Scientist: The target is a Burkholderiaceae vanillate O-demethylase oxidoreductase, from flavodoxin reductase family 1.

Target sequence: MSDSSQKALLFAAGIGITPLLAMAQELAFNQRPFDLHYFARSTEFAAFQDRLSNMEHSGNVHYHYGLTPEATERAVGYAVEAVPSNTHAYCCGPTAFMDVVVAHARQWIYPGNIHLEYF

Starting nanobody: QVQLVESGGGLVQAGGSLRLSCAASGFTFSNYIMAWYRQAPGKEREWVAAIKSNGDRTRYADSVKGRFTISRDNAKNTVYLQMNSLKPEDTAVYYCNVNLLKTRSSSEDYWGQGTQVTVSA

The predicted pose of the binder on its target:
């Protein structure tokens, strides 16, 4: 985990939410700020709804359902632009999703602060 | 091979101005955030400023906000640091920096040789 004073930026798609949910729960327990962006089809979201809603007191959770690839790319871009360049970003999802996140993040966030999680 | 070459340092009186340049080669310059750091004698290297790959966003350390301006020219593969209202506390070696992805899970910092800025009282 990164510097405790920095807000963490988390990008999860599909079943990639599982490792990032654990990370977000740890951040919430330690009262560290985070932005979590979860991209999913609606049926996948139902399995984690209680855990995610419980964390909304500790961090910002942003739900993105059924977005086109273009809308996904825009949402990722806006999220990256909203944080300081020394932010630590964590990403887990299908390869195409992670490629989009890395391509946008490296334009502003230091690449050494971009962390890919694999499932 | 990645190269970063800083220039434009020198001796200047307090209140004066300098413009630093960093010429970059060996990577796709327009794909990456660029940064300036500085290191005063006996101190750790500290971050000064950063600029987004397309140049439209910048960030500054609190100690230089309002006095320093980072910019880039992607056609010339060059990043600049305009330093105004210089103080003796700004005396340091200034380094251009890029952090490049080597794999999807690893990266490496590259630094120039540095350029000395000395601000006399």
């Amino acid at each position: 985990m990164s510097d405790s004073s920095q807000k963490a930026l988390l990008f999860a798609a599909g079943i990639g939410i599982t490792p990032l949910l654990a990370m977000a729960q740890e951040l919430a327990f330690n009262q560290r700020p985070f932005d979590l962006h979860y991209f999913a089809r609606s049926t996948e979201f139902a399995a984690f709804q209680d855990r995610l809603s419980n964390m909304e007191h500790s961090g910002n959770v942003h739900y993105h359902y059924g977005l086109t690839p273009e809308a996904t790319e825009r949402a990722v871009g806006y999220a990256v632009e909203a944080v300081p360049s020394n932010t630590h970003a964590y990403c887990c999802g299908p390869t195409a999703f992670m490629d989009v996140v890395v391509a946008h993040a490296r334009q502003w966030i230091y690449p050494g602060n971009i962390h890919l999680e694999y499932f | 091979q990645v190269q970063l070459v800083e220039s434009g340092g020198g001796l200047v009186q307090a209140g004066g101005s300098l413009r630093l340049s960093c010429a970059a080669s060996g990577f796709t310059f327009s794909n990456y955030i660029m940064a300036w750091y500085r290191q005063a004698p006996g101190k750790e290297r500290e971050w000064v400023a950063a600029i987004k790959s397309n140049g439209d966003r910048t960030r500054y350390a609190d100690s230089v906000k309002g006095r320093f301006t980072i910019s880039r020219d992607n056609a010339k593969n060059t990043v600049y640091l305009q330093m105004n209202s210089l103080k003796p506390e700004d005396t340091a070696v200034y380094y251009c920096n890029v952090n490049l992805l080597k794999t999807r899970s690893s990266s490496e910092d590259y630094w120039g040789q540095g350029t000395q800025v000395t601000v006399s009282a």

All structures and outcomes discussed here are computational predictions, untested by experiment.

Numbering sequentially along each chain, what does R59K+N99S do to the nanobody?

Colleague: Its Arg59 rests on target Pro84, while its Asn99 touches target Pro111 and hydrogen-bonds to the Gly112 backbone. The pair is expected to hurt, and gives no reliable binding pose. Neither substitution can be blamed alone, and the starting sequence remains the working design.

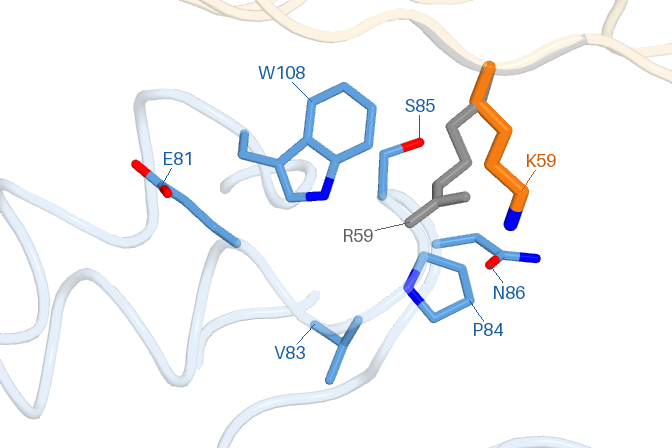
R59K is overlaid on the earlier pose near target Pro84 and Trp108, with the old side chain gray, the new one orange and target residues blue. Here and below, any dashes link polar atoms that lie close in one sampled model; the text goes by what most predictions agree on, which may be fewer bonds.

Scientist: What about Y32D, in CDR1?

Colleague: Binder Tyr32 lies against target Arg106 and Pro111. The substitution is predicted to stabilize the complex greatly, and enters the working design. Asp32 forms a salt bridge with Arg106, so pairing that positive charge seems worth more than the ring's packing.

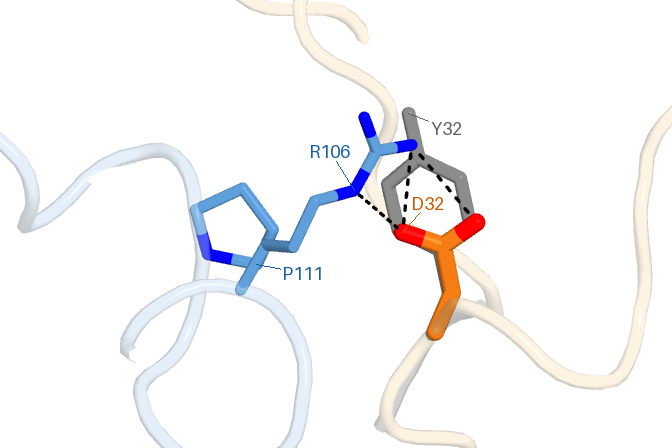
Y32D is shown with target Arg106 and Pro111.

Scientist: And D32E, which lengthens that side chain?

Colleague: It replaces the aspartate paired with target Arg106, and is predicted to be strongly deleterious. No convincing pose emerges. Since the charge is unchanged, the extra methylene may misplace the carboxylate. Asp32 stays.

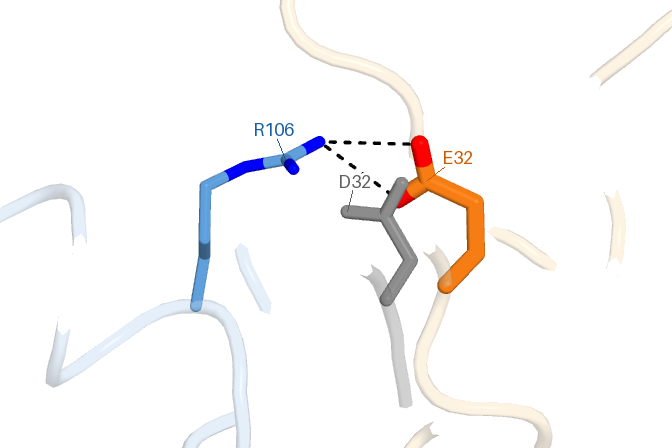
D32E appears beside target Arg106.

Scientist: How does R59W+R104L fare?

Colleague: Binder Arg59 now contacts target Asn86 and Trp108, while Arg104 in CDR3 forms a salt bridge with target Asp99 and touches Leu116. This variant is expected to hurt badly and is dropped. Its placement is uncertain. Leucine cannot keep the salt bridge and tryptophan may fit poorly, but their effects cannot be separated.

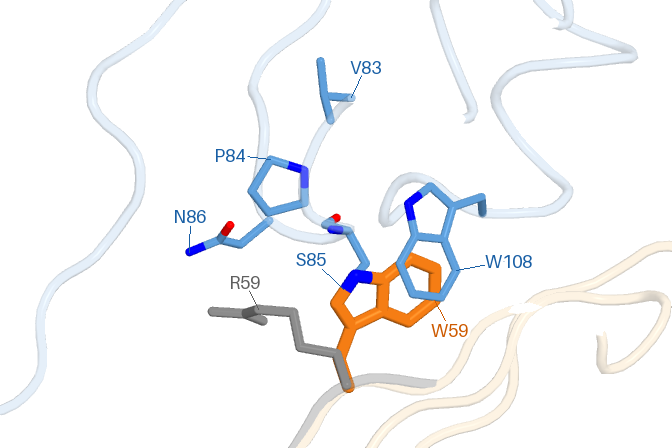
R59W is overlaid on the earlier pose near target Asn86 and Trp108.

Scientist: What happens with N97Y?

Colleague: Asn97, in CDR3, only grazes target Tyr110. The change is predicted to destabilize the complex, so Asn97 remains. The new ring packs against Tyr110, as do binder Ile33 and Ala35, but binder Asn99 and Asp109 lose their hydrogen bonds to it. The added packing apparently fails to repay that loss.

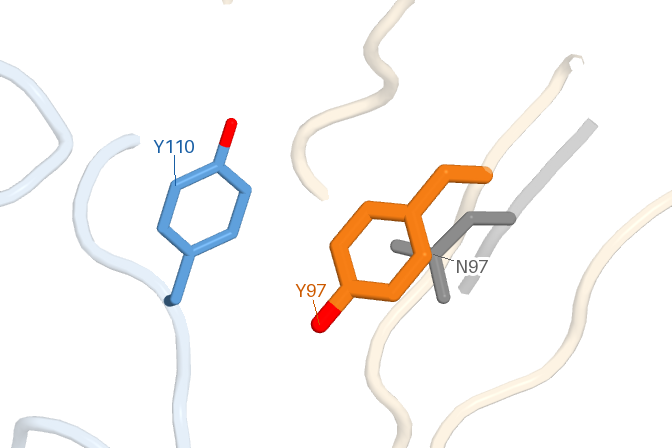
N97Y is drawn with target Tyr110.

Scientist: And R57K+L101F?

Colleague: Arg57 in CDR2 hydrogen-bonds to the target's Glu81 backbone and leans on Trp108; Leu101 in CDR3 touches target Pro111. Together the substitutions are predicted to be beneficial, and both are kept. Lys57 preserves the arginine's contacts, Phe101 reaches target Val102, Arg106, Pro111 and Ile114, and binder Arg104 gains a hydrogen bond to target Tyr118. Fuller coverage of a largely nonpolar patch may contribute, though this variant isolates neither change.

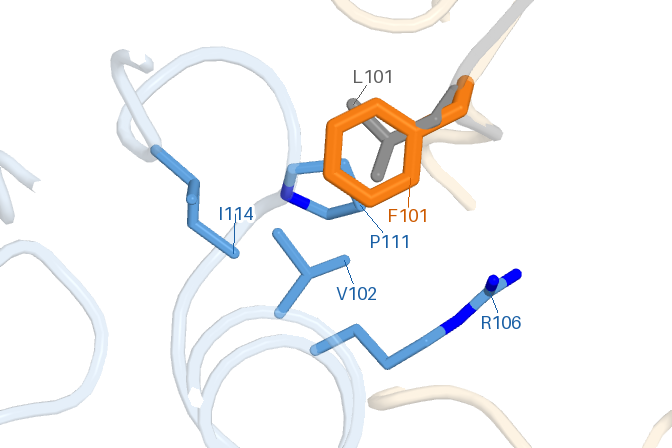
L101F is shown among target Val102, Arg106, Pro111 and Ile114.

Scientist: What does I33M do?

Colleague: Ile33 in CDR1 sits against target Trp108 and Tyr110. Methionine is expected to help and joins the working design. It retains those contacts, adds target Gln107 and Pro111, and restores the starting design's backbone-to-backbone hydrogen bond with Arg106. An unbranched, flexible chain probably fits this surface better, even though binder Arg104 loses touch with target Leu116 and Tyr118.

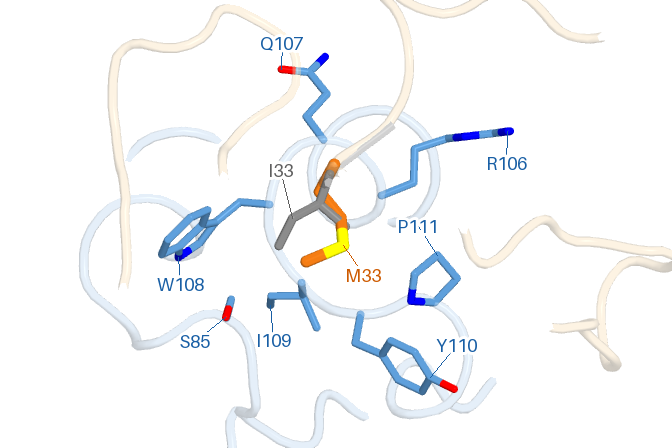
I33M appears alongside the target stretch from Arg106 to Pro111.

Scientist: How about I51P, in CDR2?

Colleague: Binder Ile51 hardly reaches target Trp108. Proline is predicted to destabilize the complex severely and is discarded. There is no dependable pose; proline's constrained backbone and missing amide hydrogen may distort the strand leading to binder Lys52 and Ser53, which both contact the target.

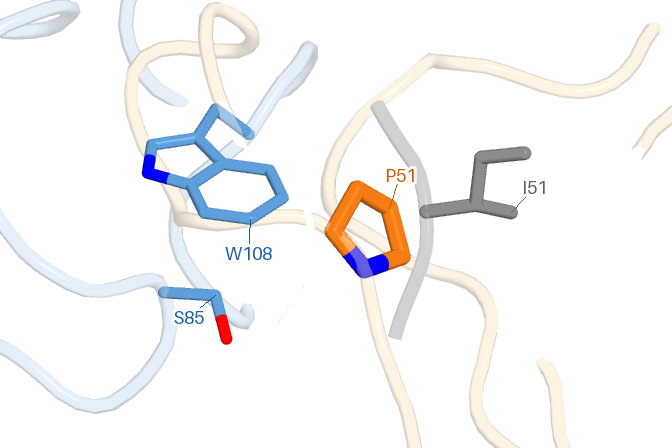
I51P is overlaid on the earlier pose near target Ser85 and Trp108.

Scientist: What follows from N99V?

Colleague: Binder Asn99 now hydrogen-bonds to target Tyr110 and the Gly112 backbone, while nestling against Tyr110 and Pro111. A strongly deleterious effect is predicted, so asparagine stays. The variant cannot be placed with confidence, plausibly because valine's side chain can make neither bond.

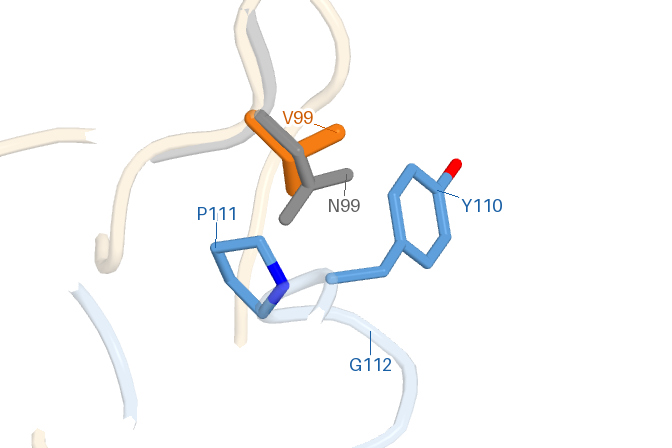
N99V is shown with target Tyr110, Pro111 and Gly112.

Scientist: And D109Y, farther along CDR3?

Colleague: Binder Asp109 touches target Tyr110 and hydrogen-bonds to it. Tyrosine is expected to hurt and is not adopted. It still packs there, but both it and binder Asn99 lack the hydrogen bond to Tyr110, and binder Met33 loses its backbone bond. New hydrogen bonds elsewhere seem insufficient compensation.

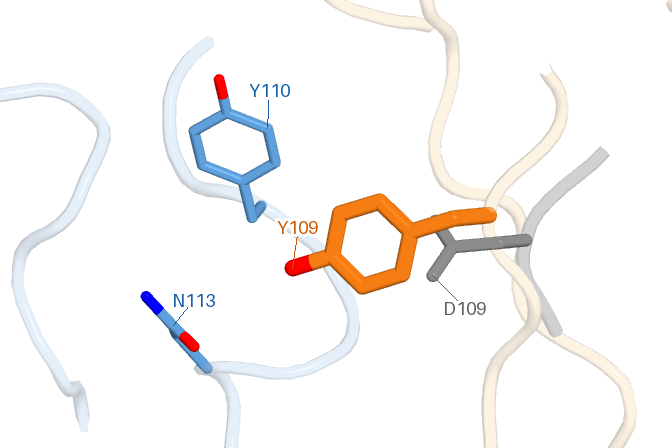
D109Y is drawn near target Tyr110 and Asn113.

Scientist: What about F101V?

Colleague: Binder Phe101 spans target Val102, Arg106, Pro111 and Ile114. Valine is predicted to destabilize the complex greatly. Only the Val102 contact survives, suggesting that this patch needs a large side chain. The working design keeps Phe101.

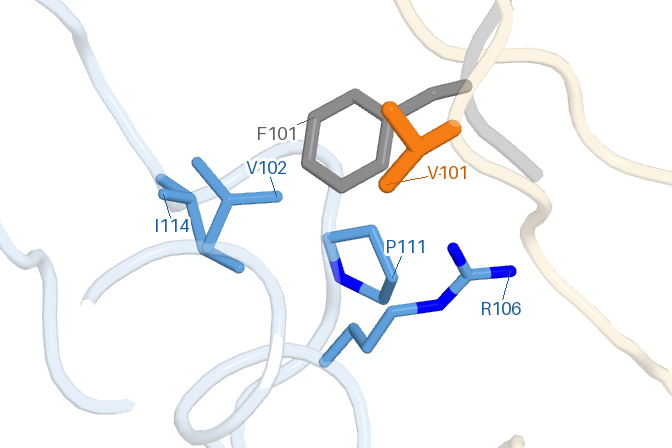
F101V appears among target Val102, Arg106, Pro111 and Ile114.

Scientist: How does D32G compare with the working design?

Colleague: Binder Asp32 holds the salt bridge to target Arg106. Glycine is expected to hurt considerably, so it is set aside. It merely brushes Arg106 and Gln107, and binder Met33 loses its Gln107 contact. The missing charge pair is the likeliest cause.

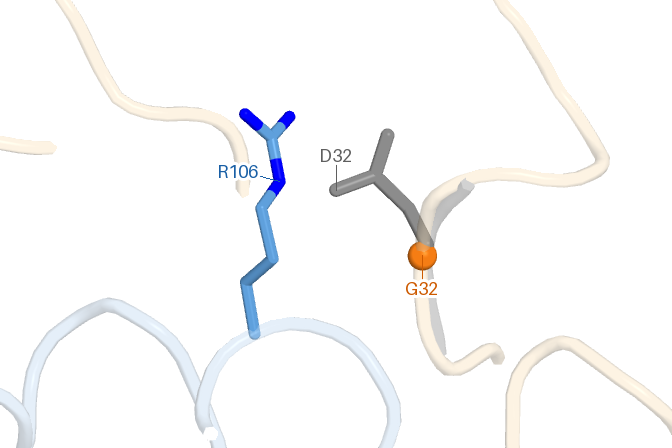
D32G is shown beside target Arg106.

Scientist: And its neighbor, N31L?

Colleague: Binder Asn31 makes only glancing contact with target Arg106 and Gln107. The substitution is predicted to be about neutral and is not carried forward. Leucine is equally peripheral, which probably explains the tolerance, although binder Phe101 loses its Arg106 contact.

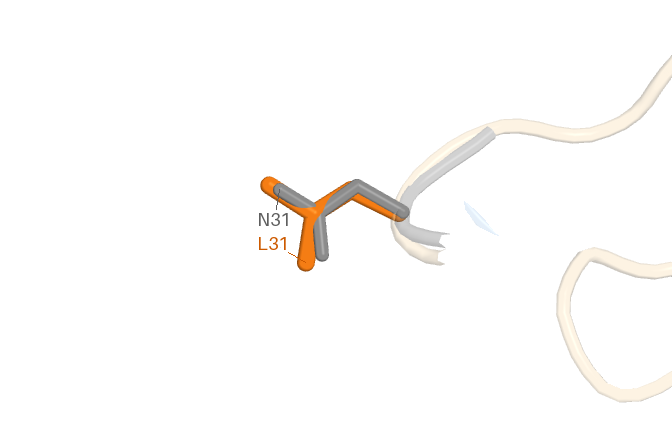
N31L is shown with no target residue near enough to draw.

Scientist: What does A50T+N99F give?

Colleague: Ala50 in CDR2 scarcely meets target Ser85 and Trp108, while binder Asn99 bonds to target Tyr110 and Gly112. The combination is predicted to be highly deleterious and is rejected. No trustworthy pose results. Losing asparagine's hydrogen bonds would be consistent with N99V, but threonine could contribute too.

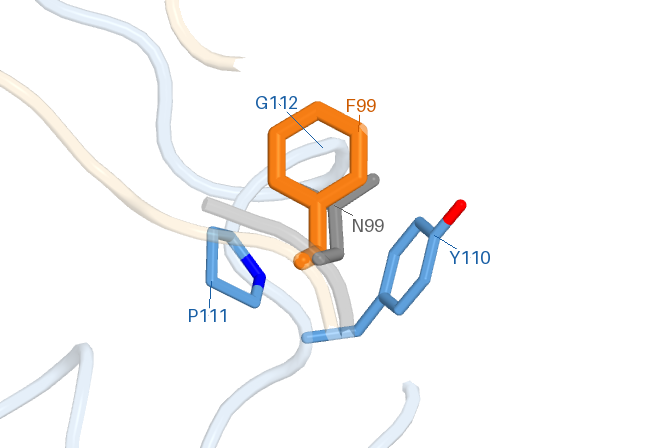
N99F is overlaid on the earlier pose near target Tyr110, Pro111 and Gly112.

Scientist: What about A50M by itself?

Colleague: Binder Ala50 sits just at the edge of target Ser85 and Trp108. Methionine is expected to hurt greatly, so alanine remains. Met50 presses on Ser85, while binder Arg59 loses its hydrogen bond to that serine and binder Asp109 stops packing against target Tyr110. The added bulk may displace more useful contacts.

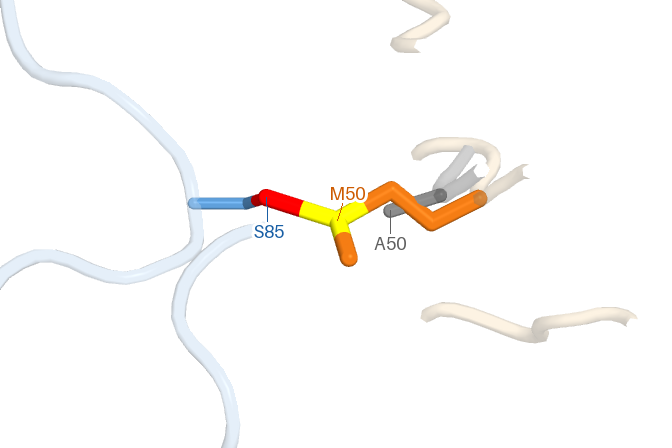
A50M is drawn with target Ser85.

Scientist: And R59V?

Colleague: Binder Arg59 lies along target Pro84, Asn86 and Trp108 and hydrogen-bonds to Ser85. The prediction is that valine destabilizes the complex, and Arg59 is retained. Only the Trp108 contact persists, presumably because valine lacks the reach and polar tip to engage the target loop.

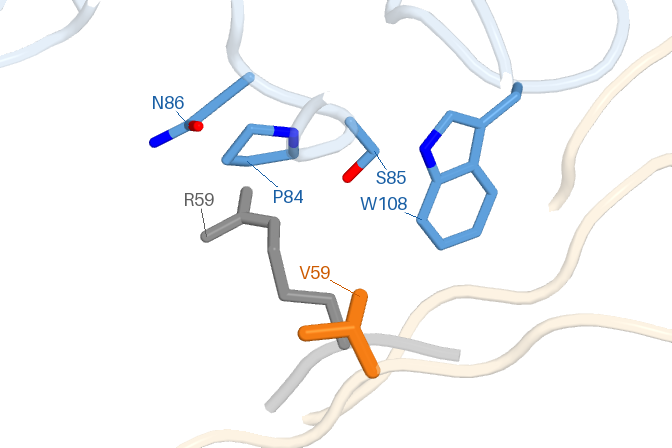
R59V appears with target Pro84, Ser85, Asn86 and Trp108.

Scientist: How does N99R turn out?

Colleague: Binder Asn99 links target Tyr110, Pro111 and Gly112. Arginine is predicted to be very deleterious and is left out. It touches only Pro111, and binder Met33 and Asp109 lose their hydrogen bonds, though binder Trp47 gains one to Tyr110. Polarity alone seems inadequate; the site appears to need asparagine's size and geometry.

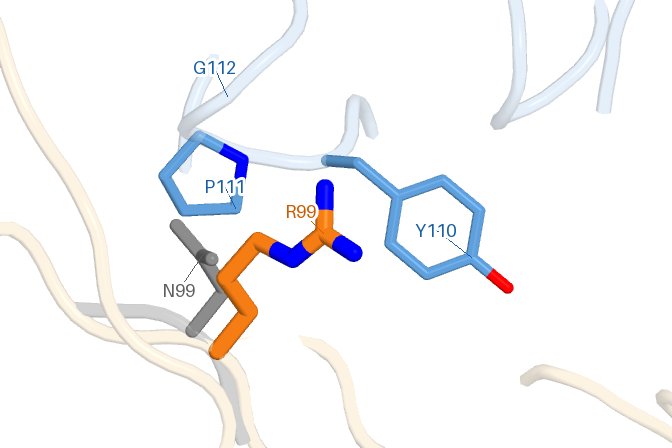
N99R is shown near target Tyr110, Pro111 and Gly112.

Scientist: What about A50P?

Colleague: Binder Ala50, again, only skims target Ser85 and Trp108. Proline is expected to hurt, leaving the working design unchanged. It packs against both, but binder Arg59 loses its Ser85 bond and Asn86 contact, and binder Met33 leaves target Tyr110. As with A50M, closer packing here seems to come at the neighbors' expense.

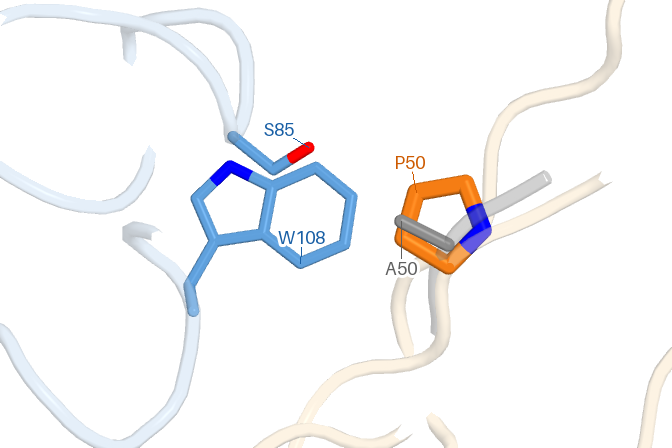
A50P is drawn beside target Ser85 and Trp108.

Scientist: Which design is best overall?

Colleague: The one carrying Y32D+I33M+R57K+L101F, which is predicted to form a much more stable complex than the start, with a confidently modelled interface.

Its sequence is: QVQLVESGGGLVQAGGSLRLSCAASGFTFSNDMMAWYRQAPGKEREWVAAIKSNGDKTRYADSVKGRFTISRDNAKNTVYLQMNSLKPEDTAVYYCNVNLFKTRSSSEDYWGQGTQVTVSA

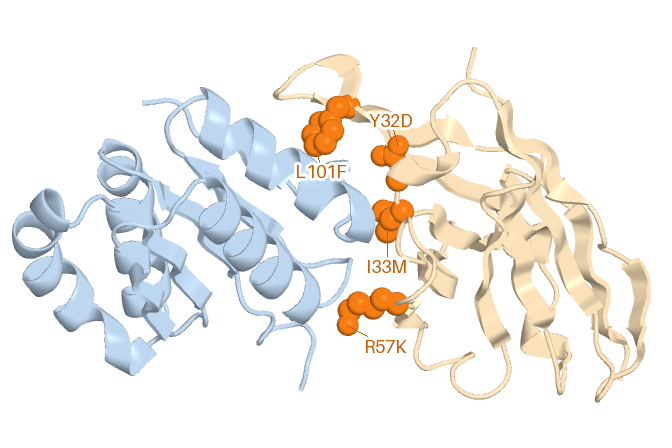
The whole final complex shows the target in pale blue and the binder in pale orange, with substituted side chains as orange spheres.

Scientist: So what does this target want from a binder?

Colleague: The predictions favor a close fit around target Arg106 through Gly112. On the binder, that means a short acid at 32 for Arg106, a flexible methionine at 33, and a large aromatic at 101 over the Val102, Pro111 and Ile114 patch. Binder Asn99 and Asp109 supply hydrogen bonds to target Tyr110, with Asn99 also holding the Gly112 backbone.

Long, basic binder side chains flank this center: Lys52 and Lys57 at target Glu81, Arg59 along the Pro84 to Asn86 loop, and Arg104 opposite target Asp99. The predictions disfavor replacing binder Asn99, lengthening or removing the acid at 32, shrinking 59 or 101, enlarging Ala50, putting proline at 51, and trading the hydrogen bonds to target Tyr110 for aromatic packing.